# Swapping side chains on a minibinder for a DUF3291 protein

The target is a DUF3291 domain-containing protein from Flavobacteriaceae. Its binding site is built from loops and a few strand residues, and mixes aromatic rings with charged side chains, most of them acidic.

Target sequence: MELLAETDKLKLEFEQELAVLTEKLSGKVLLEDEFYGNPNCGIIDSENKWAIIAGIHLTFWKLNQTKKYRNESFEWIHSLRMKNKKTVEILTDPWSEKSSIWELNTENAELKKIKDFTDYRNKEYFESVEW

The starting minibinder, with 94 residues and three helices: NEILEDFRDDVREQFRNFNILLKRLIYKYKAALKRANGGAEAIAVIINYLIDLTRLILRFIRGLIRVVIDFILDLLGLSDNYEERRERRRERRQ

Predicted starting complex, target first:
Amino acid sequence: MELLAETDKLKLEFEQELAVLTEKLSGKVLLEDEFYGNPNCGIIDSENKWAIIAGIHLTFWKLNQTKKYRNESFEWIHSLRMKNKKTVEILTDPWSEKSSIWELNTENAELKKIKDFTDYRNKEYFESVEW
Amino acid sequence: NEILEDFRDDVREQFRNFNILLKRLIYKYKAALKRANGGAEAIAVIINYLIDLTRLILRFIRGLIRVVIDFILDLLGLSDNYEERRERRRERRQ
């Protein structure tokens, strides 16, 4: 199992194409999510109320429910970061012509494109991307 | 025909997923090869590329086989997950 994210109560890990969100004290599996290819990144809410797993698609887990996001403009999730307590910013494949920055509202699960991201289209691949 | 349209969409999705992951695999290993120090490291990069490429090809083949199986079962009326697959297709089309 490889680690994607961890808090005091939850851990998000993957083995090959299977991502697993686990409650640490009980060992209880809260979510299993299968990807095409390996998962790439993830975030767990600091208050343990929600989690995000991302790669070829994005999965939002909250209140024992899940929602998956995938469309033609939202095809590979390279990076996730917190904008504020309620909003996660999402960077899609920086080297793609469709590269863009999106926001997910963690209160209502709404996904919205913010802008195109053109900074890396002609640059050599590197794991760390400034955005 | 709805079943045939669903089959075409599922096949298209398999190719789309493969192309996205292949592109990223090539980008990753092209950069790793440029940064390799010496012939031994370059050979290791190439071997790891071939391993990852093989895994991706096998994933693609399994995906296509599953799409064909689901199509045949839908035609025969034997599918037990038809509603779940239809819901996923609706989500992709949005």
């Amino acid at each position: 199992m490889e680690l994607l994210a961890e808090t005091d109560k939850l851990k998000l890990e993957f083995e090959q194409e299977l991502a697993v969100l686990t409650e640490k004290l009980s060992g209880k599996v809260l979510l299993e999510d299968e990807f095409y290819g390996n998962p790439n990144c993830g975030i767990i809410d600091s208050e343990n109320k929600w989690a995000i797993i991302a790669g070829i698609h994005l999965t939002f887990w909250k209140l024992n429910q899940t929602k998956k996001y995938r469309n033609e403009s939202f095809e590979w999730i390279h990076s996730l970061r917190m904008k504020n307590k309620k909003t996660v910013e999402i960077l899609t494949d920086p080297w793609s012509e469709k590269s863009s920055i999106w926001e997910l509202n963690t209160e209502n699960a709404e996904l919205k494109k913010i802008k195109d991201f053109t900074d890396y289209r002609n640059k050599e691949y590197f794991e760390s991307v400034e955005w | 025909n709805e079943i045939l349209e669903d089959f075409r969409d599922d096949v298209r999705e398999q190719f789309r997923n493969f192309n996205i992951l292949l592109k990223r695999l090539i980008y990753k290993y092209k950069a790793a090869l440029k940064r390799a120090n010496g012939g031994a490291e370059a050979i290791a990069v190439i071997i790891n590329y071939l391993i990852d490429l093989t895994r991706l090809i096998l994933r693609f083949i399994r995906g296509l086989i599953r799409v064909v199986i689901d199509f045949i079962l839908d035609l025969l009326g034997l599918s037990d997950n038809y509603e779940e697959r239809r819901e996923r297709r609706r989500e992709r089309r949005q």

Every structure and outcome here is computed, and none has been checked by experiment. Each design is built from, and compared with, the best one so far, called the current lead.

## Design 1: E87R

Binder Glu87, on helix 3, has no steady contact with the target. With arginine there, predicted binding is essentially unchanged. The new side chain finds no partner either, which probably explains the indifference. The starting design remains the lead.

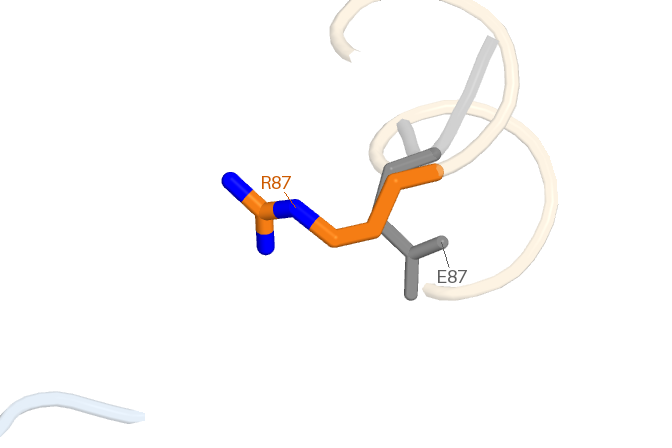
E87R, with the old side chain gray and the new one orange; target residues, blue in close-ups, are too distant to appear. Throughout, dashed lines are the polar contacts of just the one model drawn; a bond that most other predictions lack is treated as absent in the text.

## Design 2: E13Y + Q14V + L21D + K28F

On helix 1, Glu13 forms a salt bridge with target Arg70, Gln14 hydrogen-bonds to target Tyr36, and Lys28 rests on target Tyr125. Leu21 nestles against target Tyr36, Ile56 and Trp76.

Predicted binding is sharply reduced, and the binder cannot be placed reliably. Putting aspartate's charge into a hydrophobic patch is a plausible cause, though it is not tested alone.

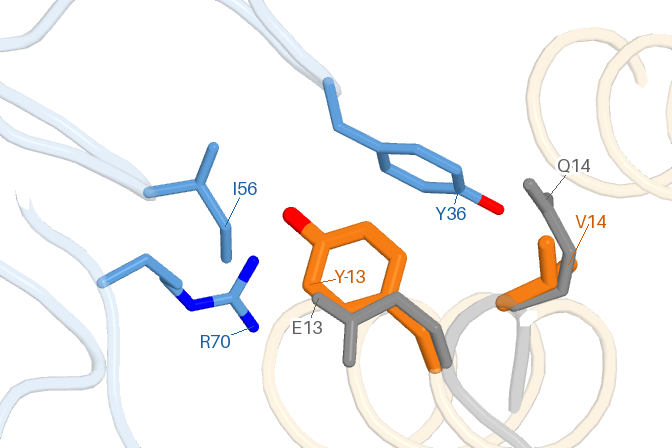
E13Y and Q14V, overlaid on the earlier pose, with target Tyr36, Ile56 and Arg70.

## Design 3: E13Q + I20F + L56M + R59N

Binder Glu13 pairs with target Arg70, and Ile20 lies against target Ile56 and Glu75. On helix 2, Leu56 has no steady partner, while Arg59 bridges to target Glu17 and touches Tyr36.

This set greatly reduces predicted binding, leaving no trustworthy arrangement of the two proteins. Crowding by phenylalanine or the removal of two salt bridges could be responsible.

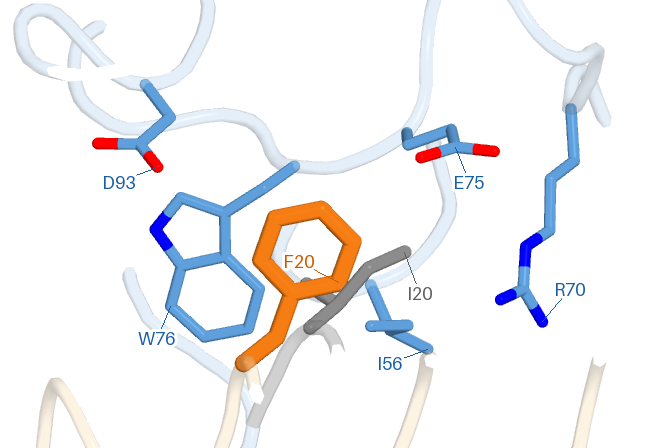
I20F among target Ile56, Glu75 and Trp76.

## Design 4: Y27R

Tyr27, on binder helix 1, leans on target Trp95 and Tyr125. Swapping it for arginine improves predicted binding, and this becomes the current lead.

Arg27 keeps both aromatic neighbors. Its positive charge may suit nearby target Asp93, although this model shows no steady salt bridge between them.

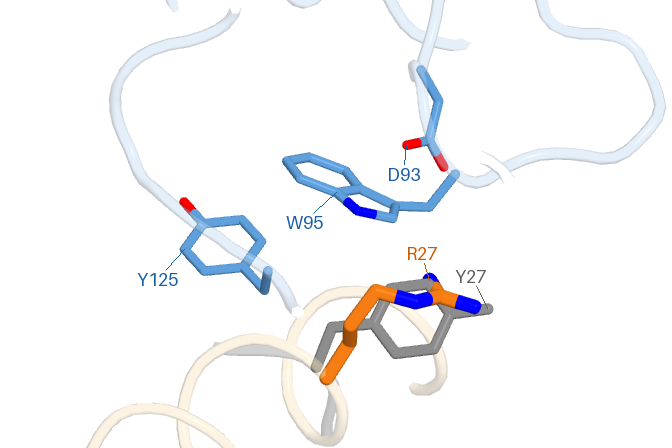
Y27R beside target Asp93, Trp95 and Tyr125.

## Design 5: E13A + R27M + K34M + R92M

Binder Glu13 pairs with target Arg70, and Arg27 lies on target Trp95 and Tyr125. Lys34 only grazes target Glu124, as Arg92 does target Arg70 and Asn71.

Predicted binding is reduced. Met27 still meets both rings, but Ala13 loses the salt bridge and binder Asn17 loses its hydrogen bond to target Arg70. The missing charges at 13 and 27 may both matter.

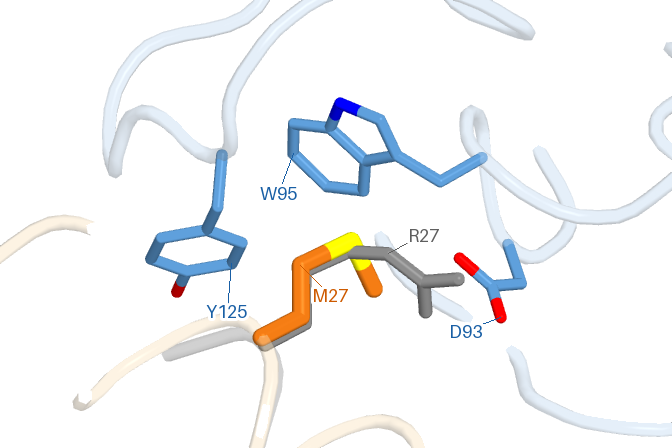
R27M with target Asp93, Trp95 and Tyr125.

## Design 6: I20V + K34E + R35S + R59E

Binder Ile20 contacts target Ile56 and Glu75, and Lys34 brushes target Glu124. Arg35 and Arg59 form salt bridges with target Glu124 and Glu17, respectively.

The result is reduced predicted binding. Val20 keeps its neighbors, but both bridges disappear, and the new glutamates face those same target acids. Repulsion probably contributes.

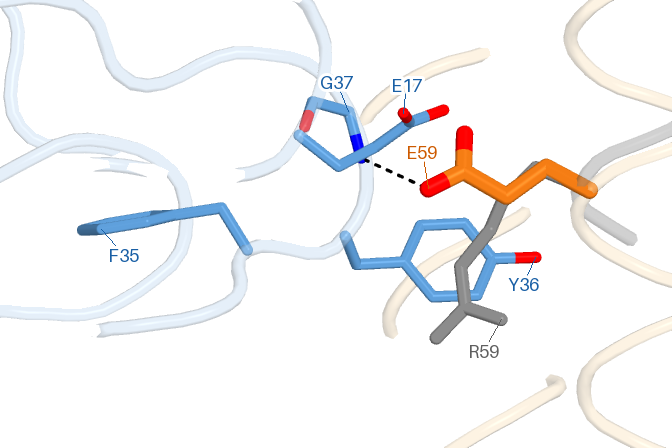
R59E near target Glu17, Tyr36 and Gly37.

## Design 7: E13D + R27A + K28R + R35I

On helix 1, Glu13 and Arg35 pair with target Arg70 and Glu124, while Arg27 and Lys28 both meet target Tyr125.

Predicted binding falls steeply. Arg28 holds its contact, but Ala27 scarcely reaches the ring, and Asp13 and Ile35 have no steady partners. The helix seems to lose support at several points at once.

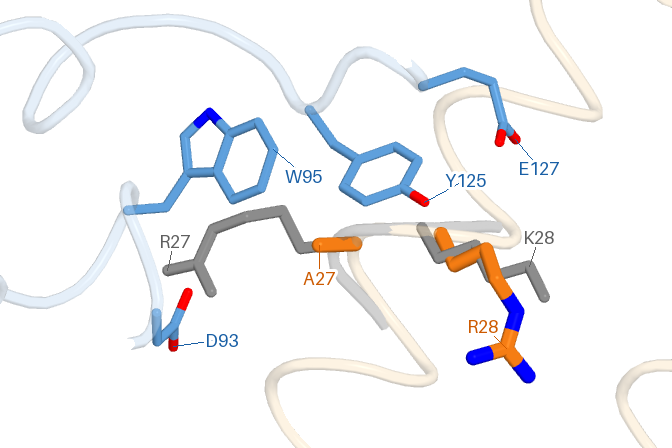
R27A and K28R with target Asp93, Trp95 and Tyr125.

## Design 8: R16N + L21H + A31L + R35F

Binder Arg16 bridges to target Glu75, and Leu21 occupies the hydrophobic patch. Ala31 touches target Glu124, with which Arg35 pairs.

Together the swaps reduce predicted binding. His21 hydrogen-bonds to the backbone of target Tyr36 but leaves Ile56, and Leu31 meets target Tyr125. These additions apparently cannot offset the salt bridges lost at 16 and 35.

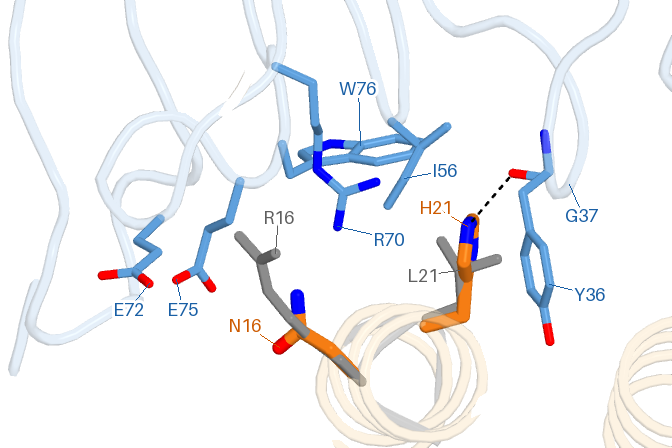
L21H and R16N with target Tyr36, Ile56, Glu75 and Trp76.

## Design 9: E13Y + F18Y + K28I + R59I

Binder Glu13 pairs with target Arg70, Phe18 skims target Tyr36, and Lys28 rests on target Tyr125. Arg59 bridges to target Glu17 and lies against Tyr36.

Predicted binding is improved, and all four swaps carry forward. Both new tyrosines make only glancing contact, while the isoleucines preserve their predecessors' packing. Since two salt bridges are given up, compact nonpolar packing may matter more here, but no single swap can take the credit.

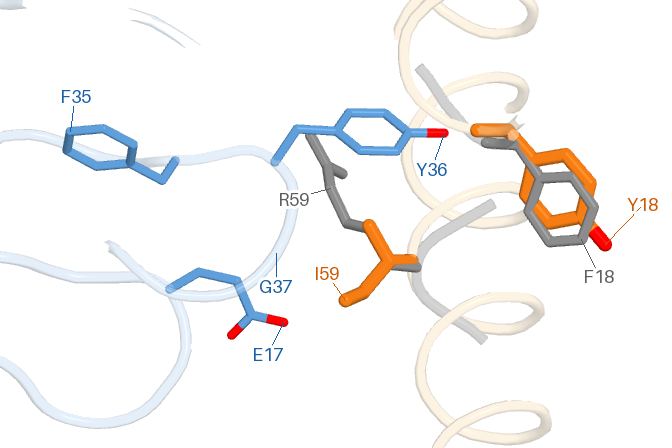
R59I and F18Y near target Glu17 and Tyr36.

## Design 10: R27Y

In the current lead, Arg27 lies on target Trp95 and Tyr125 and also pairs with target Asp93. Restoring tyrosine reduces predicted binding by a large margin.

Tyr27 retains both ring contacts and hydrogen-bonds to the backbone of target Lys123, but it cannot form the salt bridge. This single swap suggests that charge is arginine's advantage.

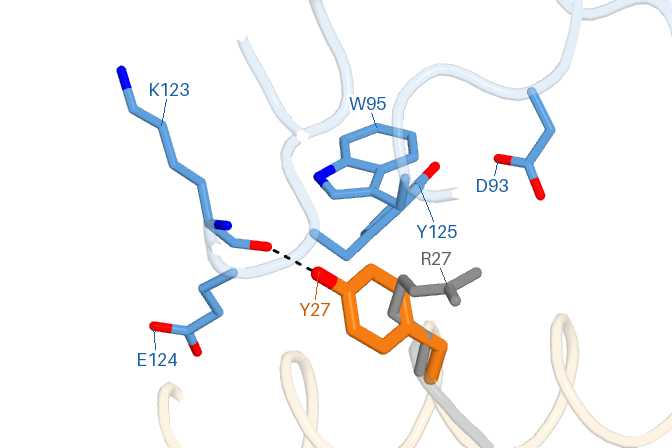
R27Y with target Asp93, Trp95, Lys123 and Tyr125.

## Design 11: Q14D

Binder Gln14 now hydrogen-bonds to target Tyr36 through its own backbone. Aspartate leaves predicted binding about the same, so the lead stays. Asp14 adds a side-chain hydrogen bond and packing against that tyrosine, yet the extra contacts bring no clear benefit.

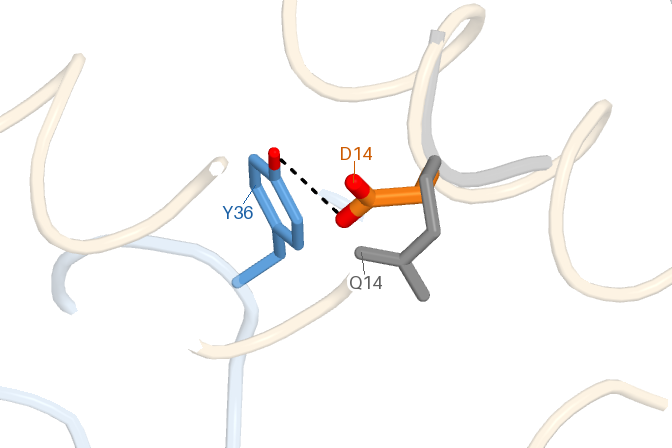
Q14D beside target Tyr36.

## Design 12: E5D + Q14D + D70N + R88E

Binder Glu5 and Asp70 have no steady target partners, and Gln14 has its backbone bond to target Tyr36. On helix 3, Arg88 sits near target Arg70, another positive charge.

This combination improves predicted binding and becomes the current lead. Glu88 forms a salt bridge with target Arg70, and binder Arg12, Tyr13 and Arg16 gain contacts with target Glu72. Turning repulsion into attraction is the likeliest explanation, since Q14D alone is neutral and positions 5 and 70 remain unengaged, but R88E is not isolated.

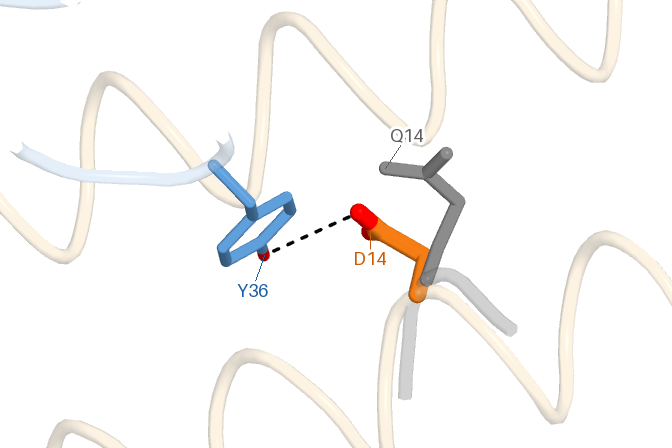
Q14D, one of this design's swaps, with target Tyr36.

## Design 13: R24G + R55K + F60W + R66K

Binder Arg24 rests on target Trp76. On helix 2, Arg55 engages target Glu17 and Asn38, Phe60 grazes target Tyr36, and Arg66 pairs with target Glu34.

Predicted binding is greatly reduced, with no dependable placement to inspect. Glycine removes a packing side chain and may loosen helix 1, though the other swaps could contribute.

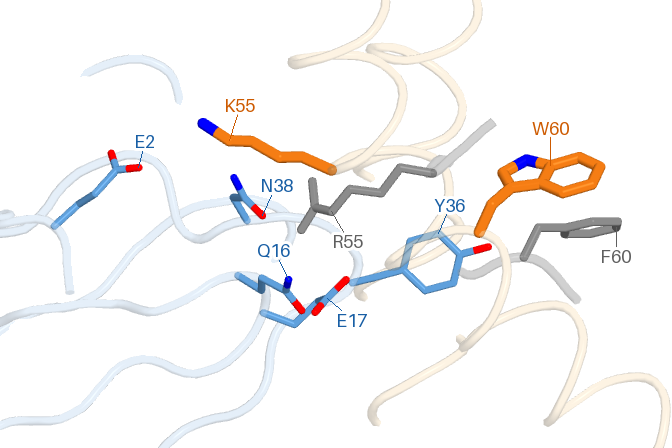
R55K and F60W, overlaid on the earlier pose, with target Glu17, Tyr36 and Asn38.

## Design 14: D14S + L21M + R35K + R92E

Binder Asp14 bonds to target Tyr36, Leu21 fills the hydrophobic patch, Arg35 holds target Glu124 and Tyr125, and Arg92 lies along target Glu72.

Here predicted binding drops. Met21 keeps leucine's neighbors and Glu92 pairs with target Arg70, but Ser14 and Lys35 lose their predecessors' bonds. Those losses, plus reduced contact with target Glu72, may outweigh the gain.

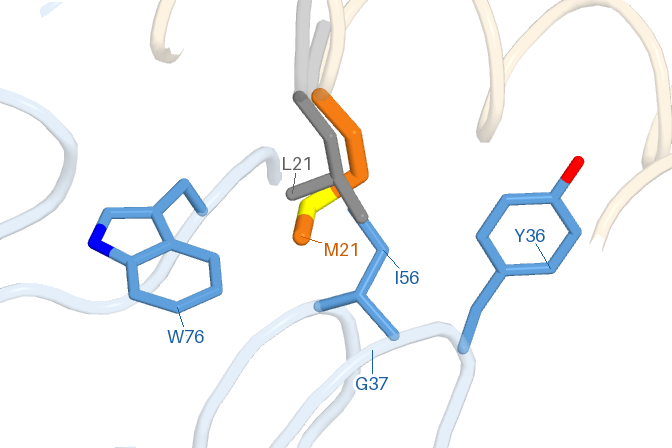
L21M amid target Tyr36, Ile56 and Trp76.

## Design 15: R16W + N17W + R55N + E88K

Binder Arg16 hydrogen-bonds to the target backbone at Glu72 and Phe74, and Asn17 touches target Tyr36 and Ile56. Arg55 and Glu88 pair with target Glu17 and Arg70.

Predicted binding is reduced. Both tryptophans find surfaces to lie on, but Asn55 and Lys88 disengage. Added bulk seems a poor substitute for the lost polar bonds.

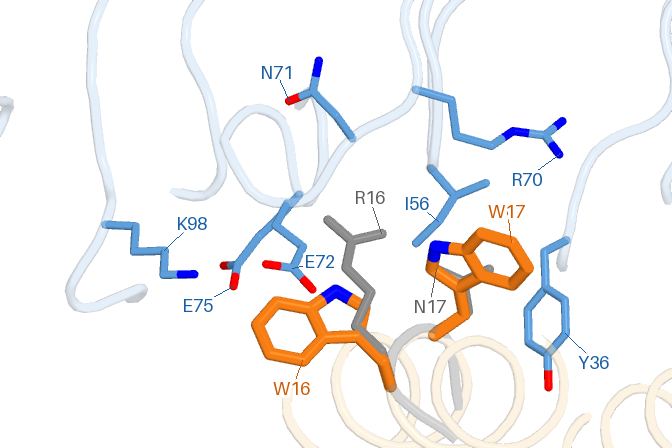
R16W and N17W with target Tyr36, Ile56, Arg70, Glu72 and Glu75.

## Design 16: E91D

Glu91, on binder helix 3, bridges to target Arg70 and contacts Lys68 and Asn71. Shortening it leaves predicted binding roughly unchanged, and the swap is not kept. Asp91 hardly reaches the target; perhaps binder Glu88 is partner enough for Arg70.

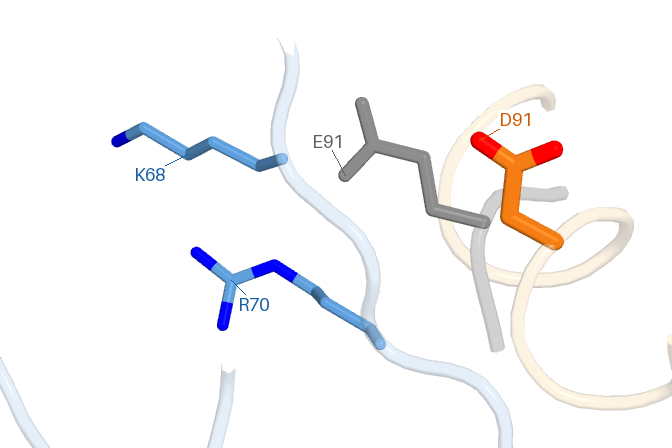
E91D near target Lys68 and Arg70.

## Design 17: N17Y + L21M + I59L + R92Y

Binder Asn17, Leu21 and Ile59 surround target Tyr36, while Arg92 contacts target Glu72. These swaps lower predicted binding.

The first three replacements keep the same neighbors, and Tyr92 shifts to target Arg70. Binder Asp14 loses some contact with Tyr36, perhaps through crowding, but the contacts give no clear cause.

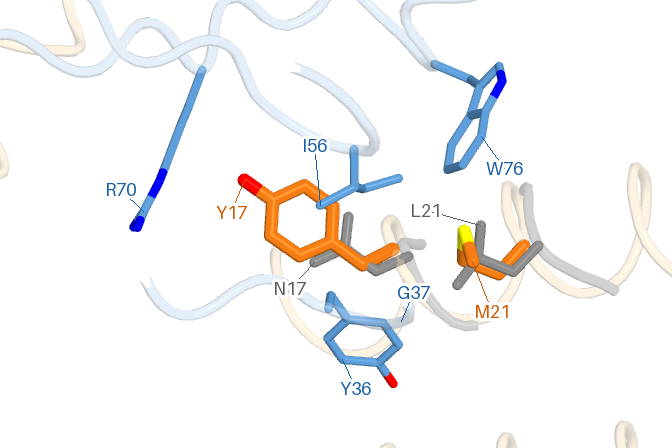
L21M and N17Y with target Tyr36, Ile56 and Trp76.

## Design 18: I59V

Binder Ile59 sits against target Glu17 and Tyr36. With the smaller valine, predicted binding holds about level, and the lead stays. Val59 touches only Tyr36, and binder Arg55 loses its bonds to target Glu17 and Asn38, suggesting these are dispensable here.

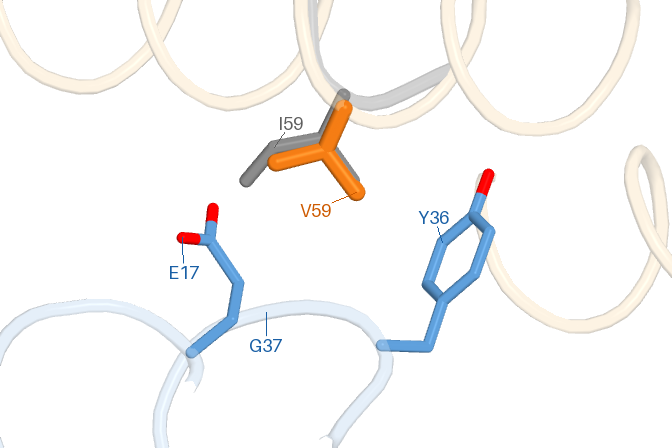
I59V beside target Glu17, Tyr36 and Gly37.

## The final design

Design 12 is the best overall, with predicted binding greatly improved over the start and a confidently modelled interface. It carries E5D + E13Y + Q14D + F18Y + Y27R + K28I + R59I + D70N + R88E.

Final sequence: NEILDDFRDDVRYDFRNYNILLKRLIRIYKAALKRANGGAEAIAVIINYLIDLTRLILIFIRGLIRVVINFILDLLGLSDNYEERREERRERRQ

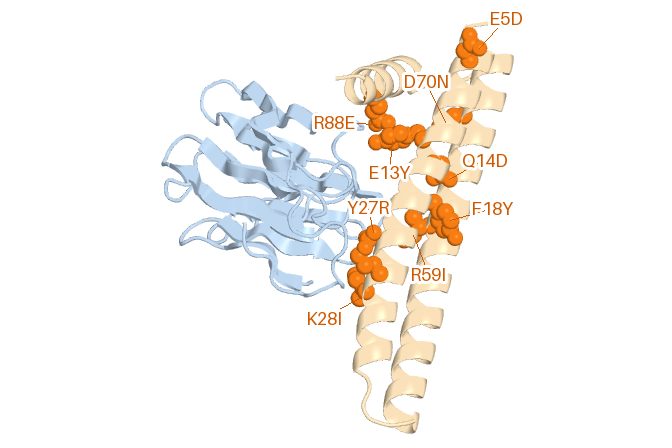
The final complex, with the target pale blue, the binder pale orange and side chains that differ from the start as orange spheres.

## What this target wants

The predictions favor a binder whose first helix carries most of the interface. Asn17, Ile20 and Leu21 cover the patch formed by target Tyr36, Ile56 and Trp76, helped by isoleucine or valine at binder position 59. The best-supported preference is arginine at 27, which can lie on target Trp95 and Tyr125 while pairing with Asp93.

Around this center, the predictions favor complementary charges: binder Arg35 toward target Glu124, helix 2 arginines toward target Glu17 and Glu34, and Glu88 toward target Arg70. Binder positions 14, 87 and 91 tolerate the single swaps tried.

The things to avoid are inferred from combined swaps, so they are less certain: a charged or polar residue at 21, bulky rings at 17 or 20, glycine at 24, and acids facing target Glu17 or Glu124.